Fitting a nanobody to an AraC-family regulator

A tryptophan sits on one of the helices at our site, with a histidine nearby. The target that carries it is an AraC-family transcriptional regulator from Cupriavidus, and our binder is a nanobody. Every structure here is computed, and every effect comes from a prediction about the interface, not from a measurement.

The target: MAVAMRQIVLDDPAVQSAGLSDPRLARALVALHEAPGEPWDLPRMAARAGMSRSAFAASFRRIVGQPPADYLTDWRLTLAQAQLRLGRPVKSVALELGYANASALSRAFTARMGQSPRQWLEREEGENAGEEAGKLVPADAAAGLLPSPACGRGAGGEGRSV

The starting binder: QVQLQESGGGLVQAGGSLRLSCAASRSIDKNFMLNWYRQPPGMQRELVATILFLDFTLYADSVKGRFTISRDRARNTVYLQMNSLKPEDTGVYYCNADGRVGGSLRFKSYWGQGTQVTVSS

Backbone model:
């Protein structure tokens, strides 16, 4: 896995367009991707690359095109989107990705995505129901917004209630 | 604008294998998250597998170890290799691409038409 992941990083067009293929930088990138939940900071990332802090930060920004902390945040939030779509609870996702709690993940997610994780999932579910599967009303897609049914059933029911 | 077309579905016996393909109308690069969803009969569509930038992959627990998502950037094609198929894998399988908007993590979704997979017992 680590060798294959490093080759994928070195083959990335952004890395190659910088005209530099640095095994030290590749080591750090692989570590960030494989262990996003670690308590990463600039010294720890630089140590993984075998570089000084300043050399690492400069090289990373030049080759990857953004600061290391921003890259890690974007990676964590990309993973969060995928894991939330798979049905994992926000709290579990937050802890796995190195956030102190669900609120910390939600703040970071909202800052990058413009919506909270819950709002984003609800909008995704509504768009799926309306756009791709909406010829037959999926009971749970409409009820995935989970408003109280107009007929007085409790929240959380499927759209099959009358 | 990305157009997606699935193929490779069909009828297969339990324990069998199928490989789904999803051809994209233009280059799919690191700015897209690529997904396979399925919709079992009478149920909601559910995420099955995701391939992220740098080819990092995630799977639903129900398919982990049996299904493999991959892509061929030169052919603008995403694949789902499905092994050890079970009747509960029956459904319409959709390819989905989420593209970044304006370089942010906000995505625009593109969907294929779907391909039927039927696993007989």

That tryptophan is the target's W75, and the histidine is H33. Numbering runs sequentially along each chain, without an antibody scheme. Each step edits the best binder so far, which we call the template.

1. With R106Y in the binder's CDR3, predicted binding stays as before. The arginine touches the target's M113 and hydrogen-bonds to its backbone, while the tyrosine finds no lasting partner. The binder shifts and its F53 reaches the target's A18, which may compensate. We keep the template.

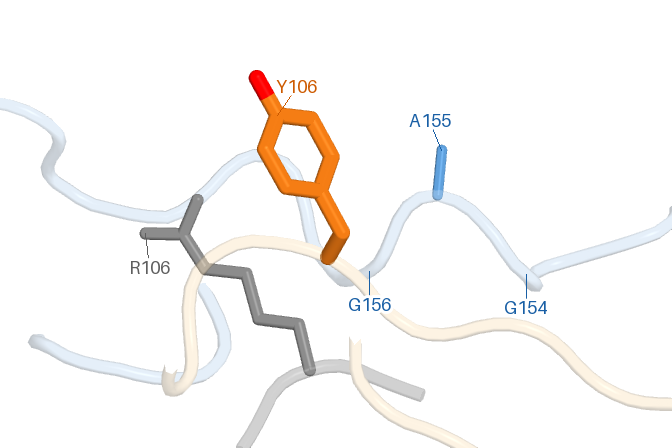
R106Y near the target's G154, A155 and G156, with the old binder laid onto the new pose (old side chain gray, new one orange, target residues blue). Dashes in these pictures mark polar contacts in a single prediction; a bond that most other predictions lack is treated as absent in the text.

2. Under T50Y, in CDR2, predicted affinity goes down. The small threonine rests against the target's A82, and with tyrosine the binder can no longer be placed reliably. Perhaps there is no room for a ring so close to the helix. The threonine stays.

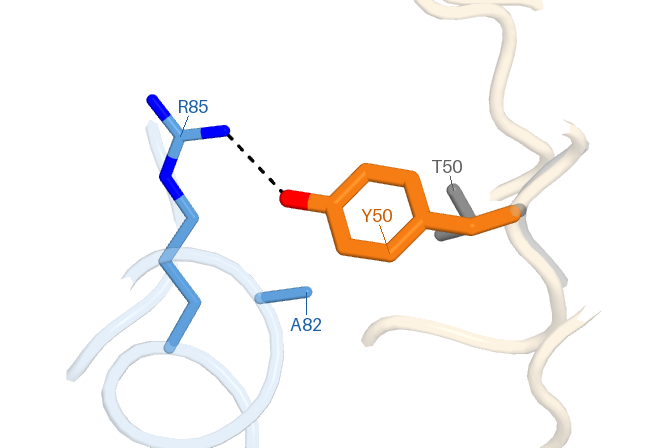
T50Y with the target's A82 and R85.

3. There is reason to expect that F56S, also in CDR2, makes binding much weaker. The phenylalanine lies against the target's H33, W75 and L79, and the variant has no dependable pose. Serine is probably too short to cover that largely hydrophobic patch, and we discard it.

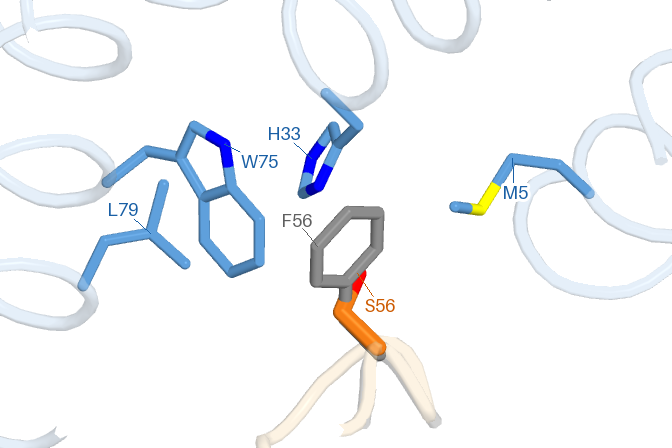
F56S laid onto the earlier design's pose, with the target's H33, W75 and L79.

4. Now F56Q against the template: the variant is predicted to bind more weakly. Again the pose is uncertain. Glutamine is longer than serine, but its polar amide seems a poor substitute for the ring against W75 and L79. We keep F56.

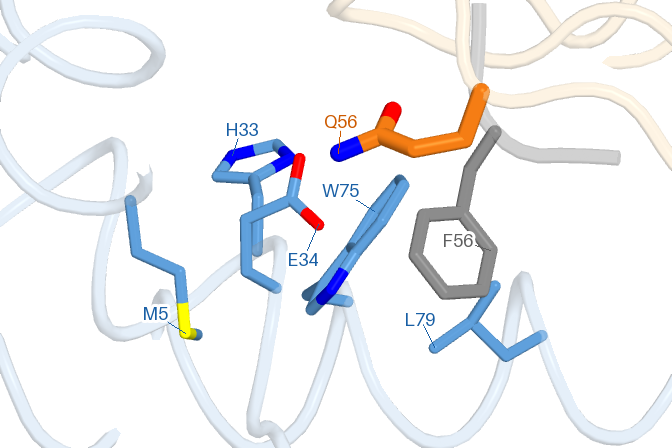
F56Q with the target's H33, E34, W75 and L79.

5. The predicted outcome of L54A/L105H is a loss. In CDR2, L54 touches the target's V9 and H33; in CDR3, L105 touches D74, L77 and R112. The variant's placement is unreliable. Each edit gives up a leucine's nonpolar surface, but we cannot apportion the damage, and neither is kept.

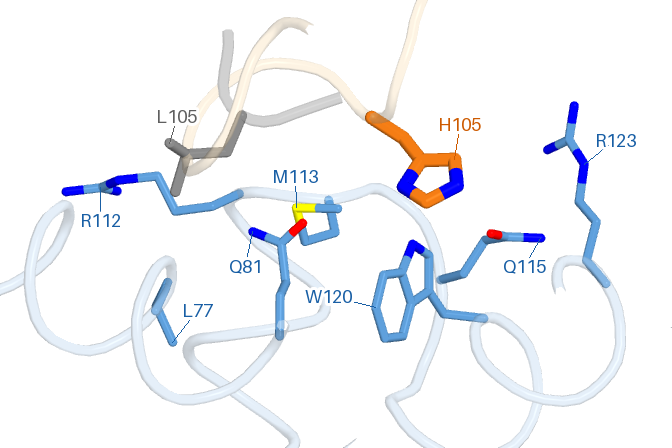
L105H laid onto the earlier design's pose, with the target's L77, R112 and M113.

6. The likely effect of F32E, in CDR1, is that binding gets much stronger. Neither side chain has a stable contact with the target, so local contacts do not explain it. The binder does shift: F53 meets the target's V15, L54 meets M5, and framework D61 forms a salt bridge with R88. The benefit may be indirect, and this becomes our template.

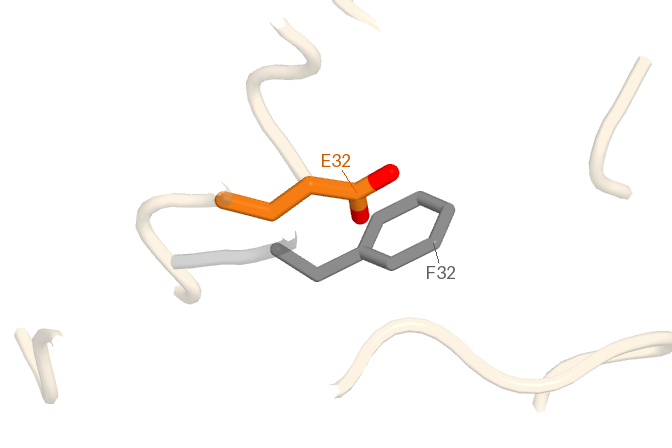
F32E, with no target residue close enough to be drawn.

7. With M33F in CDR1, the binder is predicted to hold the target far more loosely. Methionine touches the target's T78 and A82, while phenylalanine keeps only T78. As the pose moves, framework Y37 loses its hydrogen bond to the target's R85, and the binder's D55 approaches the like-charged D12. A rigid ring may fit less well than a flexible chain. M33 stays.

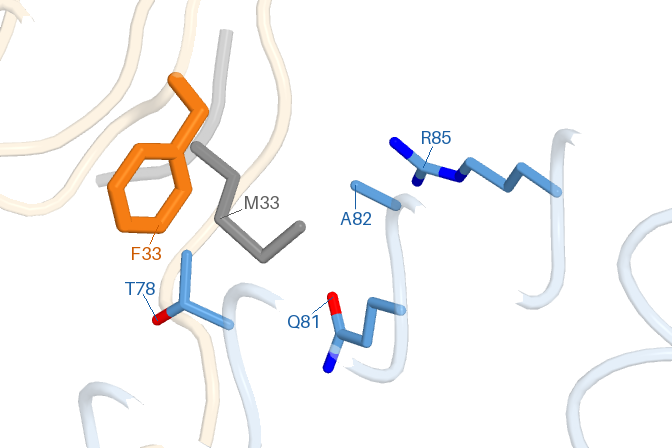
M33F with the target's T78, Q81, A82 and R85.

8. Under M33L/L52D, computed affinity goes down. Leucine at 33 also lets go of A82. In CDR2, L52 spans the target's W75, T78 and L79; aspartate keeps W75 and hydrogen-bonds to H33, but abandons the rest. The lost nonpolar contact plausibly outweighs the new bond, though either edit could be responsible. We drop both.

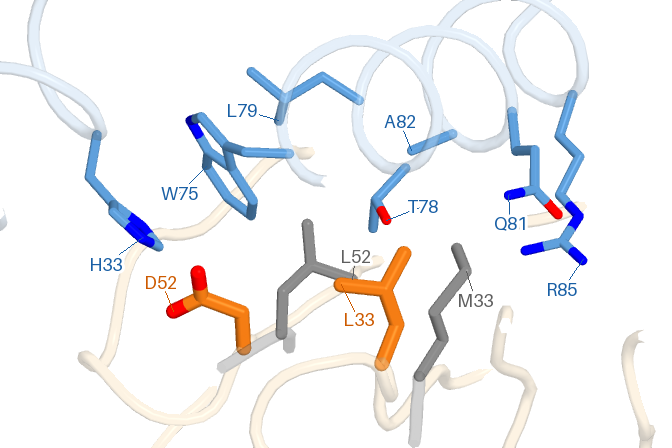
M33L/L52D with the target's H33, W75, T78, L79 and A82.

9. We can expect F53R/S104T to make binding stronger. In CDR2, F53 touches the target's V15, H33 and Y71, whereas arginine here touches only H33. Position 104, in CDR3, has no persistent contact before or after, and the D61 salt bridge disappears as the binder moves. These contacts do not explain the gain, and neither edit can claim it alone. Both join the template.

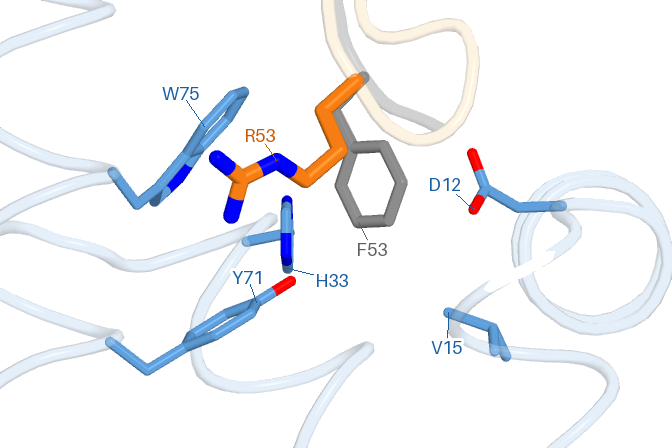
F53R with the target's D12, V15, H33, Y71 and W75.

10. Next, L52S/D55R against the template: the variant is predicted to bind far more weakly. In CDR2, L52 rests on the target's W75 and D55 on I8, and after the edits no trustworthy pose emerges. Position 52 again turns polar, which may strip cover from W75, but the charge reversal could matter too. The template stands.

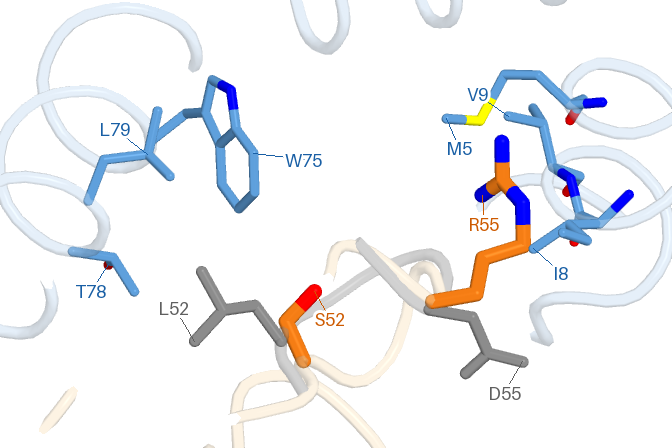
L52S/D55R laid onto the earlier design's pose, with the target's I8, W75, T78 and L79.

11. The computed outcome of M33F, on this newer template, is a loss. This time the ring keeps the methionine's partners, the target's T78, Q81 and A82. The binder still shifts, gaining some contacts while L54 leaves V15. The contacts offer no clear cause, though the ring may again disturb the seating. We keep methionine.

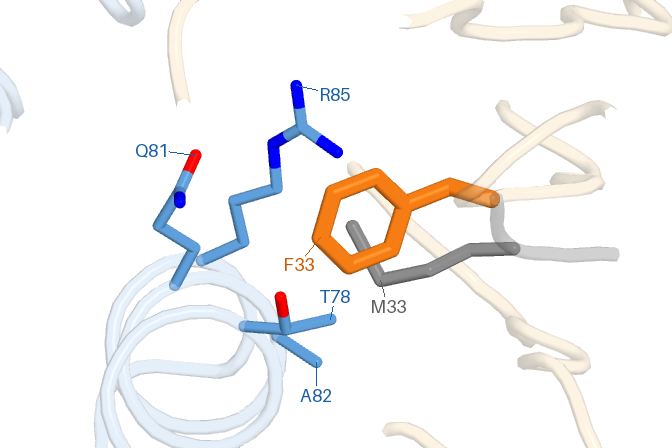
M33F with the target's T78, Q81, A82 and R85.

12. The likely effect of F56R is that binding gets stronger. Arginine preserves the contacts with the target's W75 and L79 and adds a hydrogen bond to the backbone of H33. Elsewhere, L54 reaches the target's I8 and F107 reaches T78. Unlike serine or glutamine, arginine is presumably long enough both to cover the patch and to bond beyond it. This is the new template.

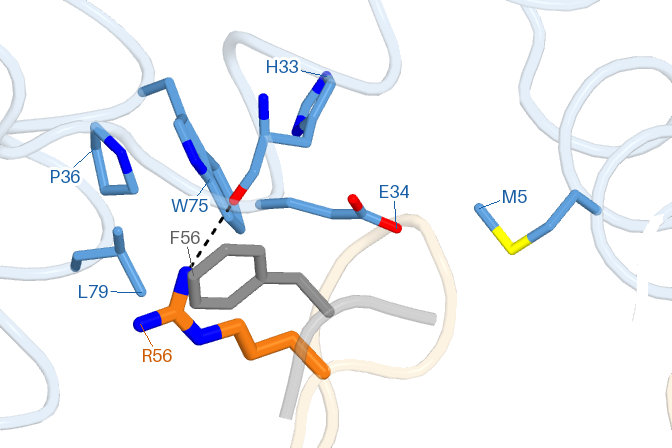
F56R with the target's H33, E34, W75 and L79.

13. With R53I/R106H, the binder is expected to bind much more loosely. In the current template, R53 forms a salt bridge with the target's D12 and a hydrogen bond to Y71; isoleucine stays against H33 and W75 but can make neither bond. H106 leaves M113 and only grazes R112, and the binder's R100 loses its salt bridge to D74. Since 106 tolerated tyrosine earlier, suspicion falls on 53, without proof. Both arginines stay.

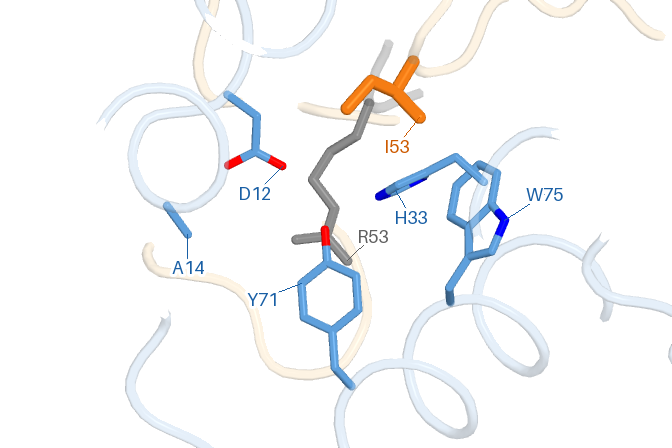
R53I with the target's D12, H33, Y71 and W75.

14. Under L54F, predicted affinity holds about steady. Leucine touches the target's I8, V30 and H33, while the ring spreads over V9, D12, V15, H33 and W75. Meanwhile R53 loses its hydrogen bond to Y71, so gains and losses may cancel. The template is unchanged.

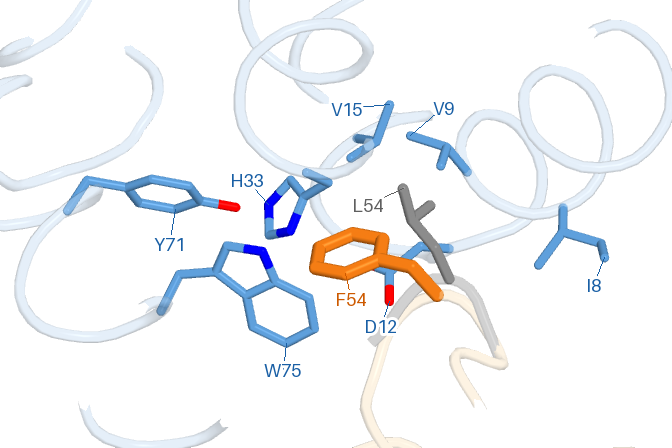
L54F with the target's V9, D12, V15, H33 and W75.

15. We can expect L54I/N96T to leave binding about where it is. Isoleucine keeps H33 and trades I8 and V30 for the target's D12, with a backbone hydrogen bond. In CDR3, N96 only brushes the target's R85, so threonine probably forfeits little by losing touch. Position 54 seems to accept various large hydrophobic side chains. We carry neither edit forward.

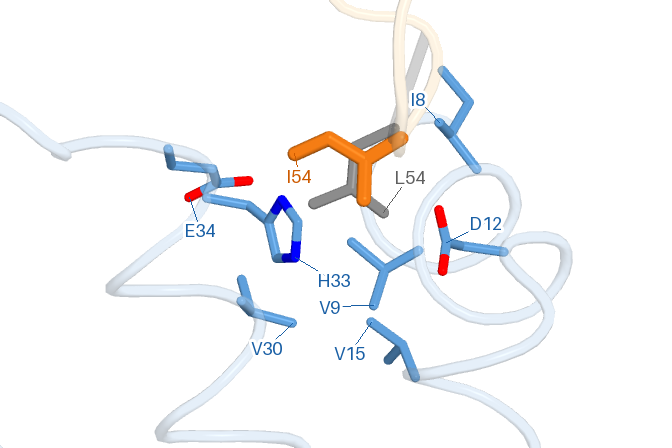
L54I with the target's I8, D12, V30 and H33.

16. Now Y59L, in CDR2, against the template: the two are predicted to bind about equally. The tyrosine's backbone hydrogen bond to the target's R88 gives way to a glancing contact with L86. That bond appears dispensable, and we leave Y59 in place.

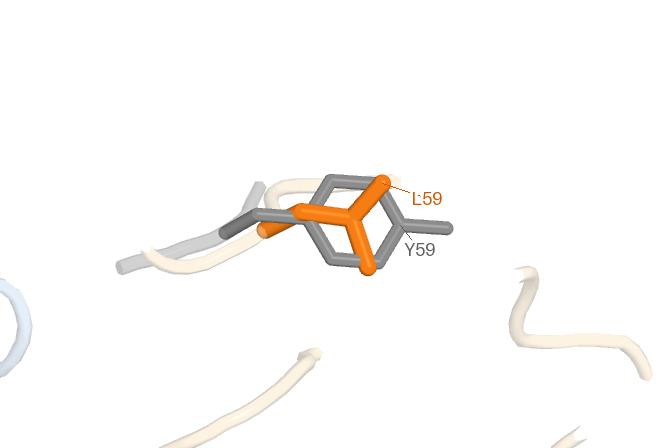
Y59L, with no target residue close enough to be drawn.

17. The predicted outcome of R56F/D98L is a large loss. Phenylalanine still covers W75 and L79 but cannot bond to the H33 backbone. In CDR3, leucine gives up D98's salt bridge to the target's R85, and the Y37 bond to R85 and the R53 bridge to D12 go too. The drop exceeds what F56R gained, suggesting that leaving R85 unpartnered adds to the cost. We keep neither edit.

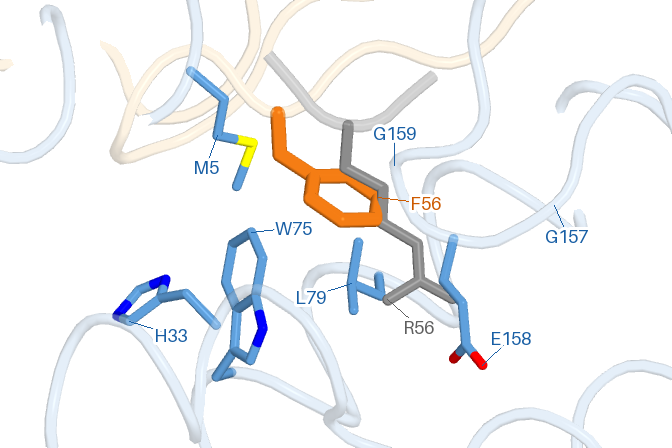
R56F with the target's H33, W75 and L79.

The best design overall is the template from step 12, carrying F32E/F53R/F56R/S104T. It is predicted to bind far better than the start, with a confidently modelled interface.

Its sequence: QVQLQESGGGLVQAGGSLRLSCAASRSIDKNEMLNWYRQPPGMQRELVATILRLDRTLYADSVKGRFTISRDRARNTVYLQMNSLKPEDTGVYYCNADGRVGGTLRFKSYWGQGTQVTVSS

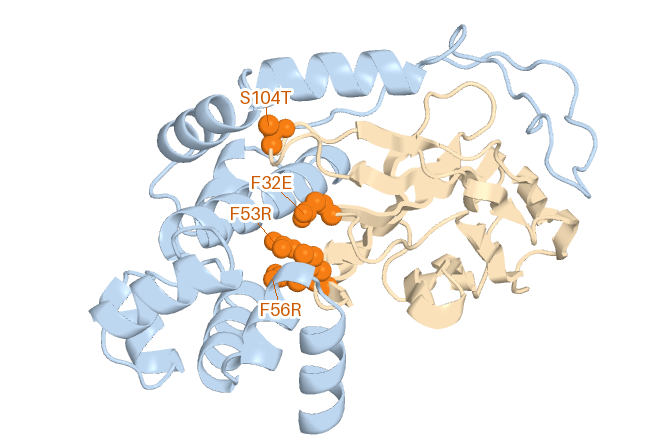
The final complex, target pale blue and binder pale orange, with side chains that differ from the start as orange spheres.

So what does this target want? The predictions favor a CDR2 that covers the target's H33, W75 and L79, with leucine at binder position 52, a large hydrophobic residue at 54, and arginine at 56 to combine coverage with a hydrogen bond. Against the target's T78, Q81 and A82, they favor flexible methionine at 33, with a small residue at 50 nearby.

Around that core, the favored design pairs charges: the binder's R53 with the target's D12, D98 with R85, and R100 with D74. It also keeps L105 against L77, though none of these is tested alone. Glutamate is strongly favored over phenylalanine at 32, despite making no lasting contact, while 59 and 106 look more forgiving. The predictions argue against rings at 33 or 50 and shorter polar side chains at 56, and, less directly, against making 52 polar or removing the charges at 53 and 98.